Q: How does a binder cover a surface where greasy helices are bordered by lysines and arginines? That is the problem at this site on a DoxX family membrane protein from Corynebacterium.

The target: MSMQIPESVRLAAVLVPLAGVGALHFPPKTARVVDRLIPEFLPGPKRAWTVGSGVIEVGTAAALLMPRTRSAAATVAAVLLTALWVGNIKMAWDWRGKSPSKRAIAYGRLPLQIPLIAAARSLR

The starting minibinder, 64 residues long: MSEREAVLYLSSVELISVAALVEEALRPGDDPELVRRGVEALYAFIRLDQREMIEEVDEEEEED

Computed backbone of the complex, before any changes:
Amino acid sequence: MSMQIPESVRLAAVLVPLAGVGALHFPPKTARVVDRLIPEFLPGPKRAWTVGSGVIEVGTAAALLMPRTRSAAATVAAVLLTALWVGNIKMAWDWRGKSPSKRAIAYGRLPLQIPLIAAARSLR
Amino acid sequence: MSEREAVLYLSSVELISVAALVEEALRPGDDPELVRRGVEALYAFIRLDQREMIEEVDEEEEED
Repeated sequence: MSMQIPESVRLAAVLVPLAGVGALHFPPKTARVVDRLIPEFLPGPKRAWTVGSGVIEVGTAAALLMPRTRSAAATVAAVLLTALWVGNIKMAWDWRGKSPSKRAIAYGRLPLQIPLIAAARSLR
Repeated sequence: MSEREAVLYLSSVELISVAALVEEALRPGDDPELVRRGVEALYAFIRLDQREMIEEVDEEEEED
């Protein structure tokens, strides 16, 4: 699959969401949305996790732009996207009793995330 | 950016990237109608995803 897709397209597909999502971790209004996603079992203030993960995400996006660090950044991006995919599996389980349309998006996201994870791995 | 706009962005941005990957994966088959239909189906899914995610946020606010 990814071998036929140009590197520039694979790079943009990984880099753009990482930069955009990471950037939303810092303004107060959008950071509150991210705070709600931080698992309750993690110690310390949720805002610290929000800011820290935002730094990692933006930093990874920046490192993807630089050829010298791209391979290492792609590994970090693949780990982050895989963790998100696992989180979406949990969401699919939590939503199994919801309306058909909500179940359709929860279940449909799972296979759709695979090409994105593969794209990140291909940039290593 | 508002909280609602952030929810929409966070829910959809990766799926938009997936649509770009799918478009390029289908291009070598030289069937532009298949490419268009595949991309349109993904954007229909994205619109449904955005609608359902904002509906969930609204329902949680009503319960609080």

A: It begins with two helices, setting nonpolar side chains against the greasy stretch and acidic ones near the positive charges. All structures and effects here are a structural model's predictions, plausible but never checked by measurement. Each mutant is built on and compared with the template, the best design so far.

Q: Binder Val57 has no steady contact with the target. What does Val57Tyr do?

A: Predicted affinity increases greatly, and this mutant becomes the template. The tyrosine only grazes target Arg36, but binder Glu61 and Asp64 gain salt bridges to that arginine. The ring may help position the acidic tail, though its own contact hardly explains so large a gain.

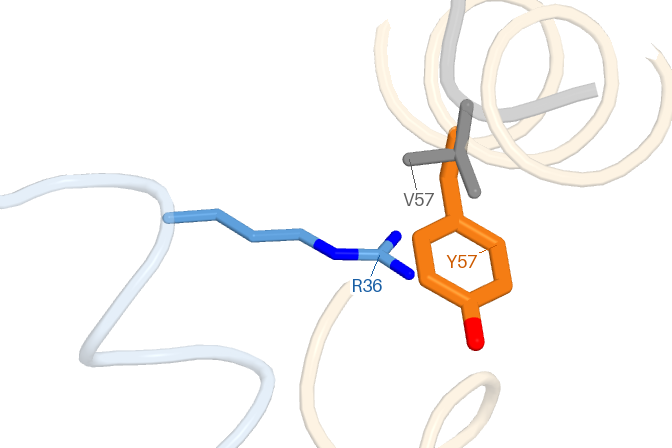
Val57Tyr beside target Arg36, with the old side chain gray, the new one orange and the target blue. Only one of the repeated predictions is pictured each time, with dashes for its possible hydrogen bonds; only those that persist from model to model count as bonds in the text.

Q: And Tyr9Pro/Leu10Ile/Asp49Asn/Glu62Ala? Binder Tyr9 and Leu10 both touch target Val21 and Leu24, Asp49 pairs with target Arg109, and Glu62 has no regular partner.

A: Predicted affinity increases, so all four swaps join the template. Pro9 keeps target Leu24, Ile10 touches target Leu24 and Val33, and Asn49 hydrogen-bonds to target Arg109, which gains a salt bridge from binder Glu14. Removing one acid may free the arginine for another, but no single swap can be credited.

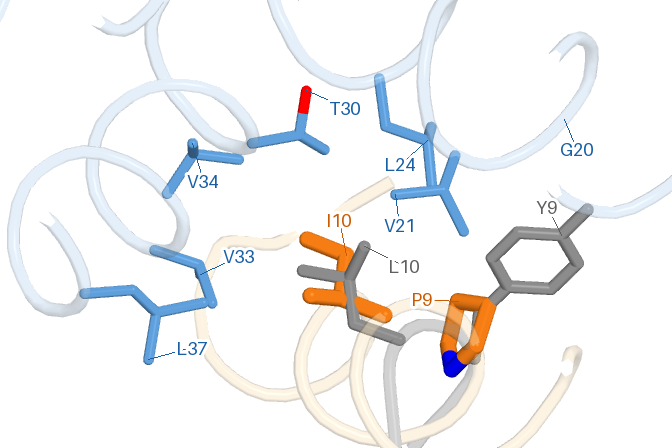
Leu10Ile and Tyr9Pro near target Val21, Leu24 and Val33.

Q: Binder Val13 rests on target Pro17. What about Val13Ser?

A: There is a large decrease in predicted affinity, and no reliable bound arrangement emerges. Proline presents a hydrocarbon ring, which a small, polar serine probably covers poorly.

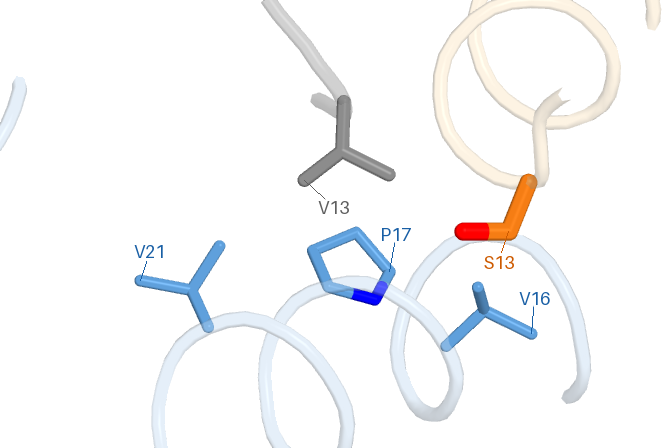
Val13Ser overlaid on the template's pose, with target Val16, Pro17 and Val21.

Q: How does Ile10Leu/Gly38Val/Asn49Asp/Tyr57Leu fare? Ile10 meets target Leu24 and Val33, Asn49 target Ile105 and Arg109, and Tyr57 now lies against target Arg36. Gly38 has no steady contact.

A: Predicted affinity decreases sharply. Leu10 adds target Val21 and Val34, but Leu57 only brushes target Arg36. Asp49 recovers its salt bridge to target Arg109 while binder Glu14 loses its own, and binder Val7 leaves target Val33. These losses may outweigh the leucine's wider reach.

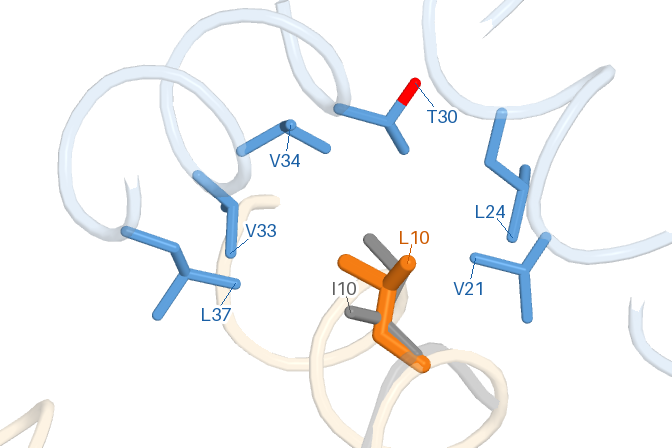
Ile10Leu among target Val21, Leu24, Val33 and Val34.

Q: Take Leu15Phe/Val18Tyr/Ala20Gly/Leu48Trp. Leu15 and Val18 share target Leu112, Ala20 skims target Val9, and Leu48 touches target Ile105.

A: Predicted affinity decreases steeply, and the binder cannot be placed with confidence. Three aromatic rings may crowd spaces suited to smaller aliphatic groups, and glycine tends to loosen a helix.

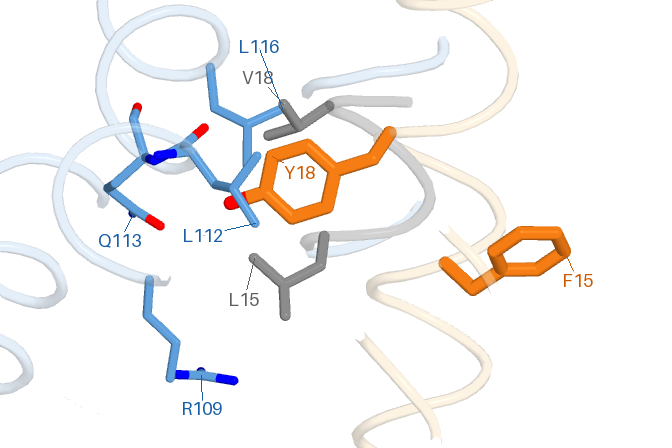
Val18Tyr and Leu15Phe with target Arg109, Leu112, Gln113 and Leu116.

Q: Binder Glu14 touches target Pro17 and Leu116 and pairs with target Arg109. What happens with Glu14Pro?

A: Predicted affinity is essentially unchanged, and the template stays. Proline loses the salt bridge and makes only faint contacts, while binder Ile10 and Val13 pick up target Val21. That added nonpolar contact may compensate, even though proline usually strains a helix.

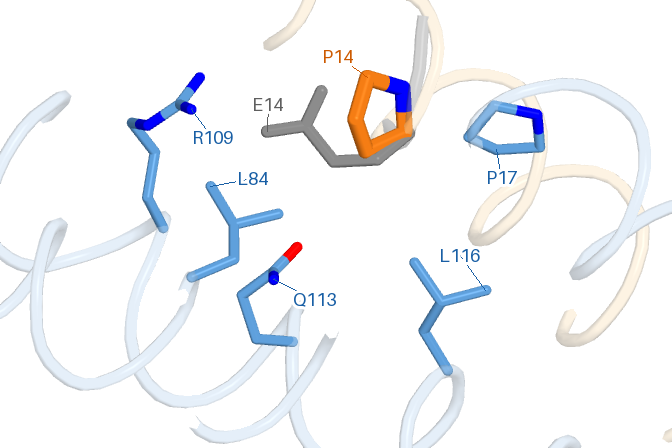
Glu14Pro near target Pro17, Arg109, Gln113 and Leu116.

Q: What of Val13Thr/Ser17Ala/Glu24Ala/Glu55Asp? Val13 covers target Pro17, Ser17 hydrogen-bonds to the backbone of target Ala13, Glu24 lies along target Ile5 and Val9, and Glu55 pairs with target Lys102.

A: A large decrease in predicted affinity follows, with no trustworthy pose to inspect. Alanine lacks the hydroxyl for that hydrogen bond, and threonine makes position 13 more polar, echoing Val13Ser. Either could contribute, as could the other two swaps.

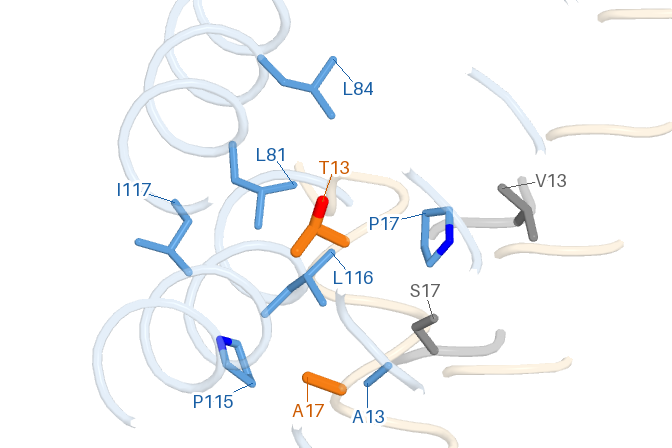
Ser17Ala and Val13Thr overlaid on the template's pose, near target Ala13, Pro17 and Leu116.

Q: And Ile10Leu/Leu15Ile/Pro28Ser/Glu59Asp? On the target, Ile10 contacts Leu24 and Val33, Leu15 contacts Leu112, Pro28 meets Gln4, and Glu59 pairs with Lys102.

A: Predicted affinity decreases. Ile15 shifts to target Arg109, while Ser28 and Asp59 scarcely reach their partners. Leu10 again touches more of the target, and again binder Val7 loses target Val33. Leucine may disturb its neighbours, though neither mutant isolates it.

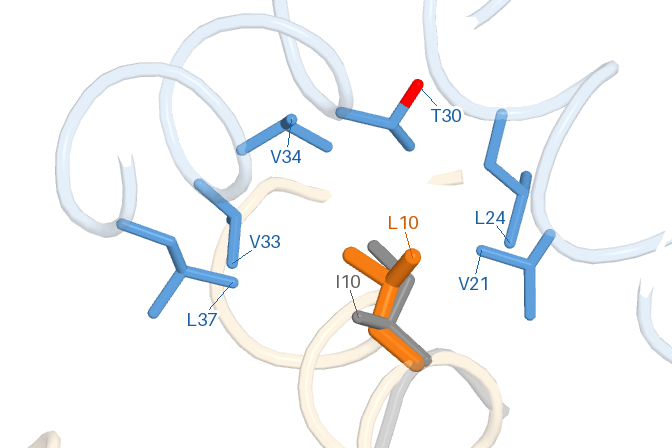
Ile10Leu with target Val21, Leu24, Thr30, Val33 and Val34.

Q: Consider Glu24Tyr/Glu52Asp/Glu56Asp/Glu61Asn. Glu24 touches target Ile5 and Val9, while Glu52, Glu56 and Glu61 form salt bridges with target Lys102, Lys98 and Arg36, respectively.

A: Predicted affinity decreases greatly, leaving the binder's position uncertain. Aspartate keeps the charge but is one carbon shorter, so it may fall short of the lysines. The bulky tyrosine and the lost charge at 61 are also suspects.

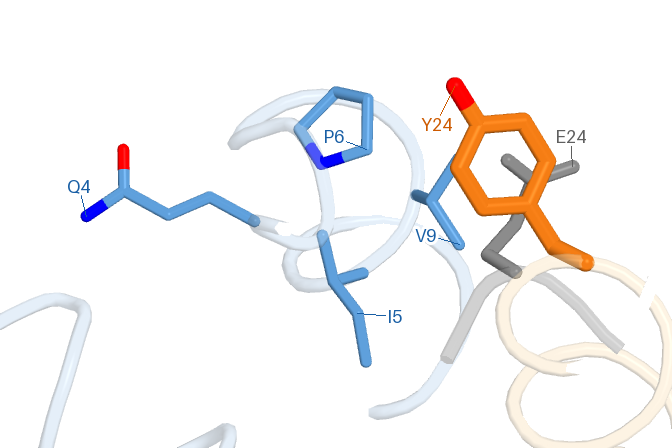
Glu24Tyr beside target Gln4, Ile5, Pro6 and Val9.

Q: What does Glu3Lys/Phe45Tyr/Glu52Gly/Glu56Arg do? Glu3 pairs with target Arg32 and Arg36, Glu52 and Glu56 with those same lysines, and Phe45 spans target Ile105, Gly108, Arg109 and Leu112.

A: Here too predicted affinity decreases greatly, and no convincing complex appears. Positive side chains replace acids at both basic patches, so repulsion is plausible. Glycine also removes the side chain at 52, and tyrosine brings a hydroxyl to a largely nonpolar contact.

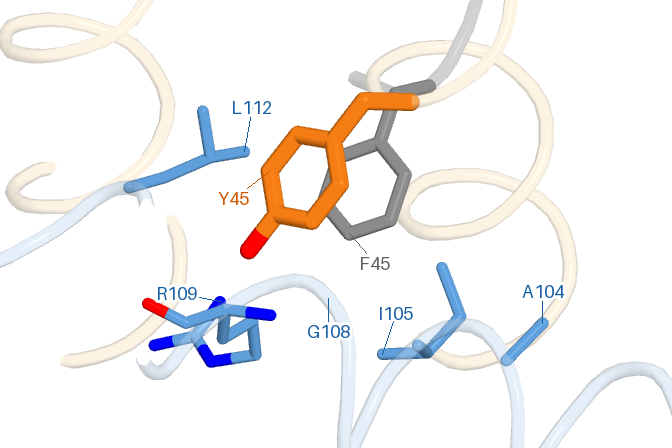
Phe45Tyr overlaid on the template's pose, with target Ile105, Gly108, Arg109 and Leu112.

Q: Binder Val18 sits against target Leu112. How about Val18Thr?

A: Predicted affinity holds about level, and the swap is not kept. Threonine retains target Leu112, hydrogen-bonds to its backbone and reaches target Pro115. Its valine-like shape, with a partner for the hydroxyl, probably makes the polarity tolerable.

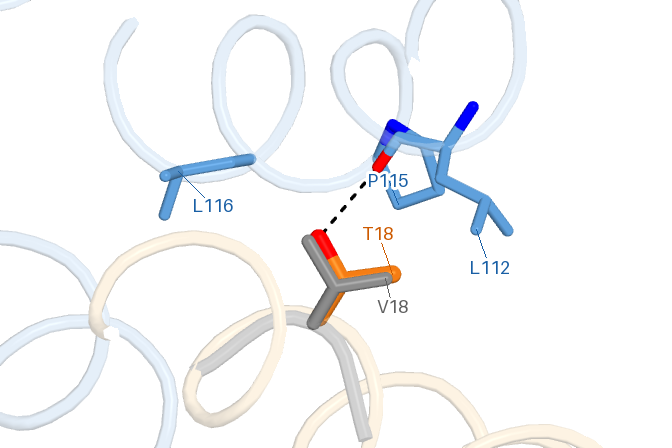
Val18Thr next to target Leu112, Pro115 and Leu116.

Q: And Ala25Trp/Phe45Ile/Glu56Val/Glu61Asp? Ala25 touches target Ile5, Phe45 covers the target helix from Ile105 to Leu112, and Glu56 and Glu61 pair with target Lys98 and Arg36.

A: This mutant's predicted affinity decreases. Trp25 finds no additional partner, and Ile45 only grazes target Leu112. Val56 still touches target Trp95 and Lys102, but the salt bridges from 56 and 61 disappear. Losing both the broad ring and those charge pairs is the likely cost.

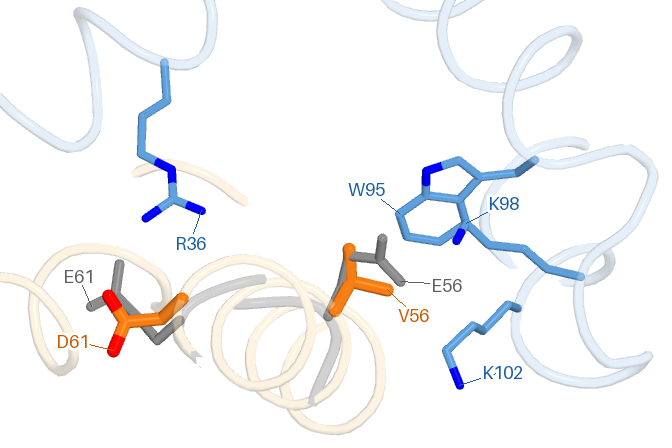
Glu56Val and Glu61Asp with target Arg36, Trp95, Lys98 and Lys102.

Q: Binder Glu60 forms a salt bridge with target Arg36. What follows from Glu60Ala?

A: Little changes in predicted affinity, so the template stands. Alanine hardly reaches the arginine, but binder Glu3 and Glu61 also pair with it, which probably makes this bridge redundant.

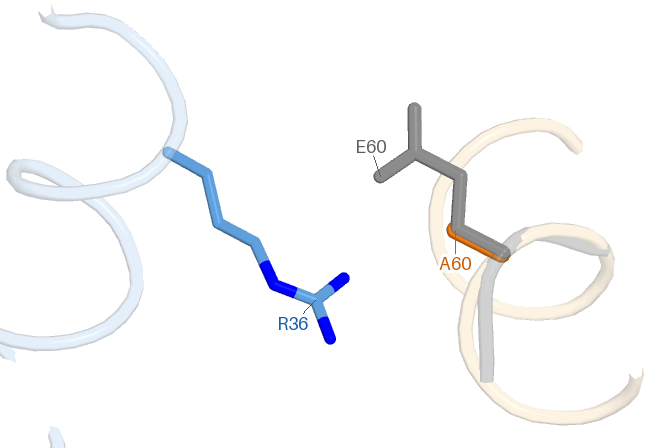
Glu60Ala beside target Arg36.

Q: What about Ser2Asn/Glu3Gln/Ala25Gly/Glu52Met? Ser2 brushes target Lys29, Glu3 pairs with target Arg32 and Arg36, and Ala25 touches target Ile5. Glu52 hydrogen-bonds to target Ser101 and pairs with target Lys102.

A: The result is a decrease in predicted affinity. Gln3 trades its salt bridges for a hydrogen bond to target Arg32, and Gly25 makes only light contact. Met52 keeps its neighbours but loses both polar interactions, suggesting that filling the space may not be enough.

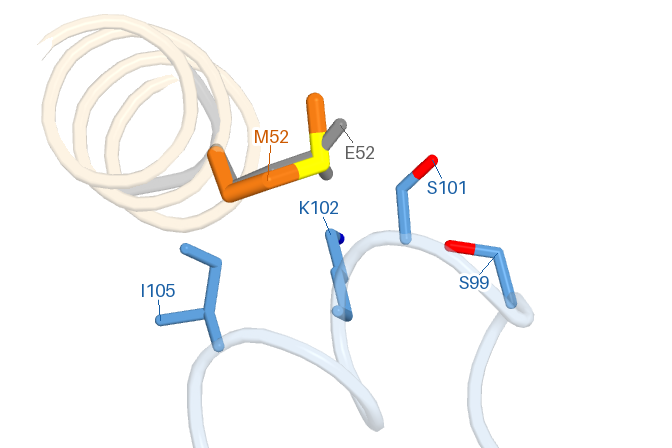
Glu52Met among target Ser99, Ser101, Lys102 and Ile105.

Q: Binder Val7 contacts target Val33. What does Val7Phe do?

A: Predicted affinity decreases sharply. The ring still touches target Val33, but binder Glu3 loses its bridge to target Arg36, and binder Glu14 comes off target Pro17. The extra bulk probably nudges the first helix out of position.

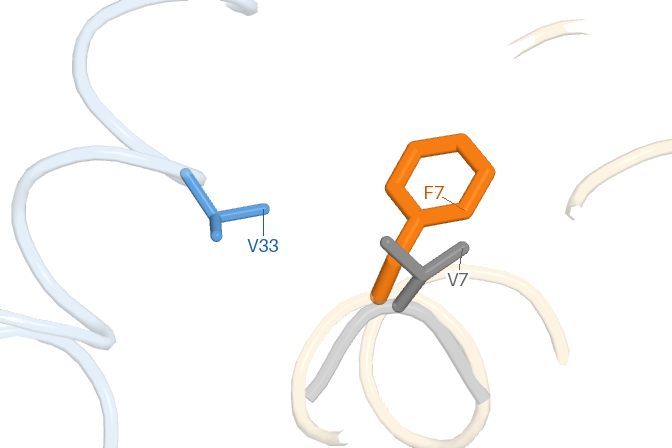
Val7Phe against target Val33.

Q: How does Met1His/Glu3Gln/Pro9Glu/Ala20Val fare? Met1 touches target Thr30, Glu3 pairs with target Arg32 and Arg36, Pro9 meets target Leu24, and Ala20 skims target Val9.

A: Predicted affinity decreases. His1 has no lasting contact, and Gln3 again offers a hydrogen bond in place of salt bridges. Val20 changes little, while Glu9 sets a charge beside nonpolar target Leu24. The lost charge at 3 is a plausible contributor, though never changed alone.

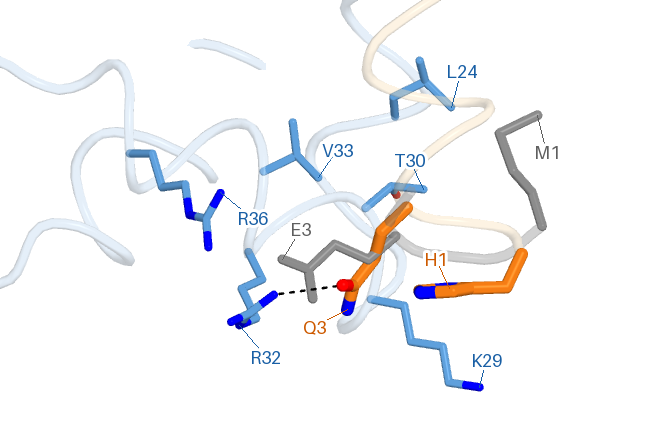
Glu3Gln and Met1His near target Lys29, Thr30, Arg32 and Arg36.

Q: Which design comes out best overall?

A: The second mutant, carrying Tyr9Pro/Leu10Ile/Asp49Asn/Val57Tyr/Glu62Ala relative to the start. Its predicted affinity is far higher than the starting design's, and its interface is modelled with confidence.

Its sequence: MSEREAVLPISSVELISVAALVEEALRPGDDPELVRRGVEALYAFIRLNQREMIEEYDEEEAED

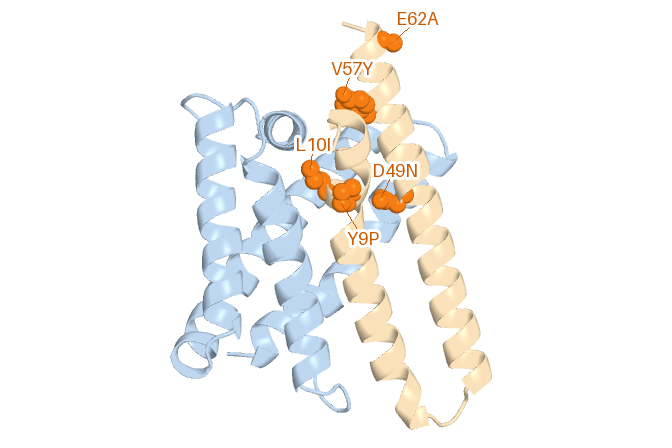
The whole final complex, with the target pale blue, the binder pale orange and side chains that differ from the start as orange spheres.

Q: So what does this target want from a binder?

A: The predictions favor a closely fitted nonpolar centre with acids at its borders. Single swaps give the firmest guidance: a compact side chain at binder position 7 against target Val33, a nonpolar one at 13 over target Pro17, and tyrosine rather than valine at 57 near target Arg36. Binder Leu21 also makes broad contact, though it is never varied.

Combined swaps suggest, less surely, keeping binder Ile10, the hydroxyl of Ser17, and the Phe45 ring across target Ile105 to Leu112. They also favor glutamates at binder positions 3, 52 and 56, with the charge and reach to meet target Arg32, Arg36, Lys102 and Lys98. Some salt bridges appear dispensable, since binder Glu14 and Glu60 can each be replaced with little predicted effect, and position 18 accepts threonine.

The things to avoid are bulk at binder position 7, polarity at 13 and, more tentatively, several new aromatic rings facing target Ile105 and Leu112, or shortened, neutral or positive replacements for the glutamates at 3, 52 and 56.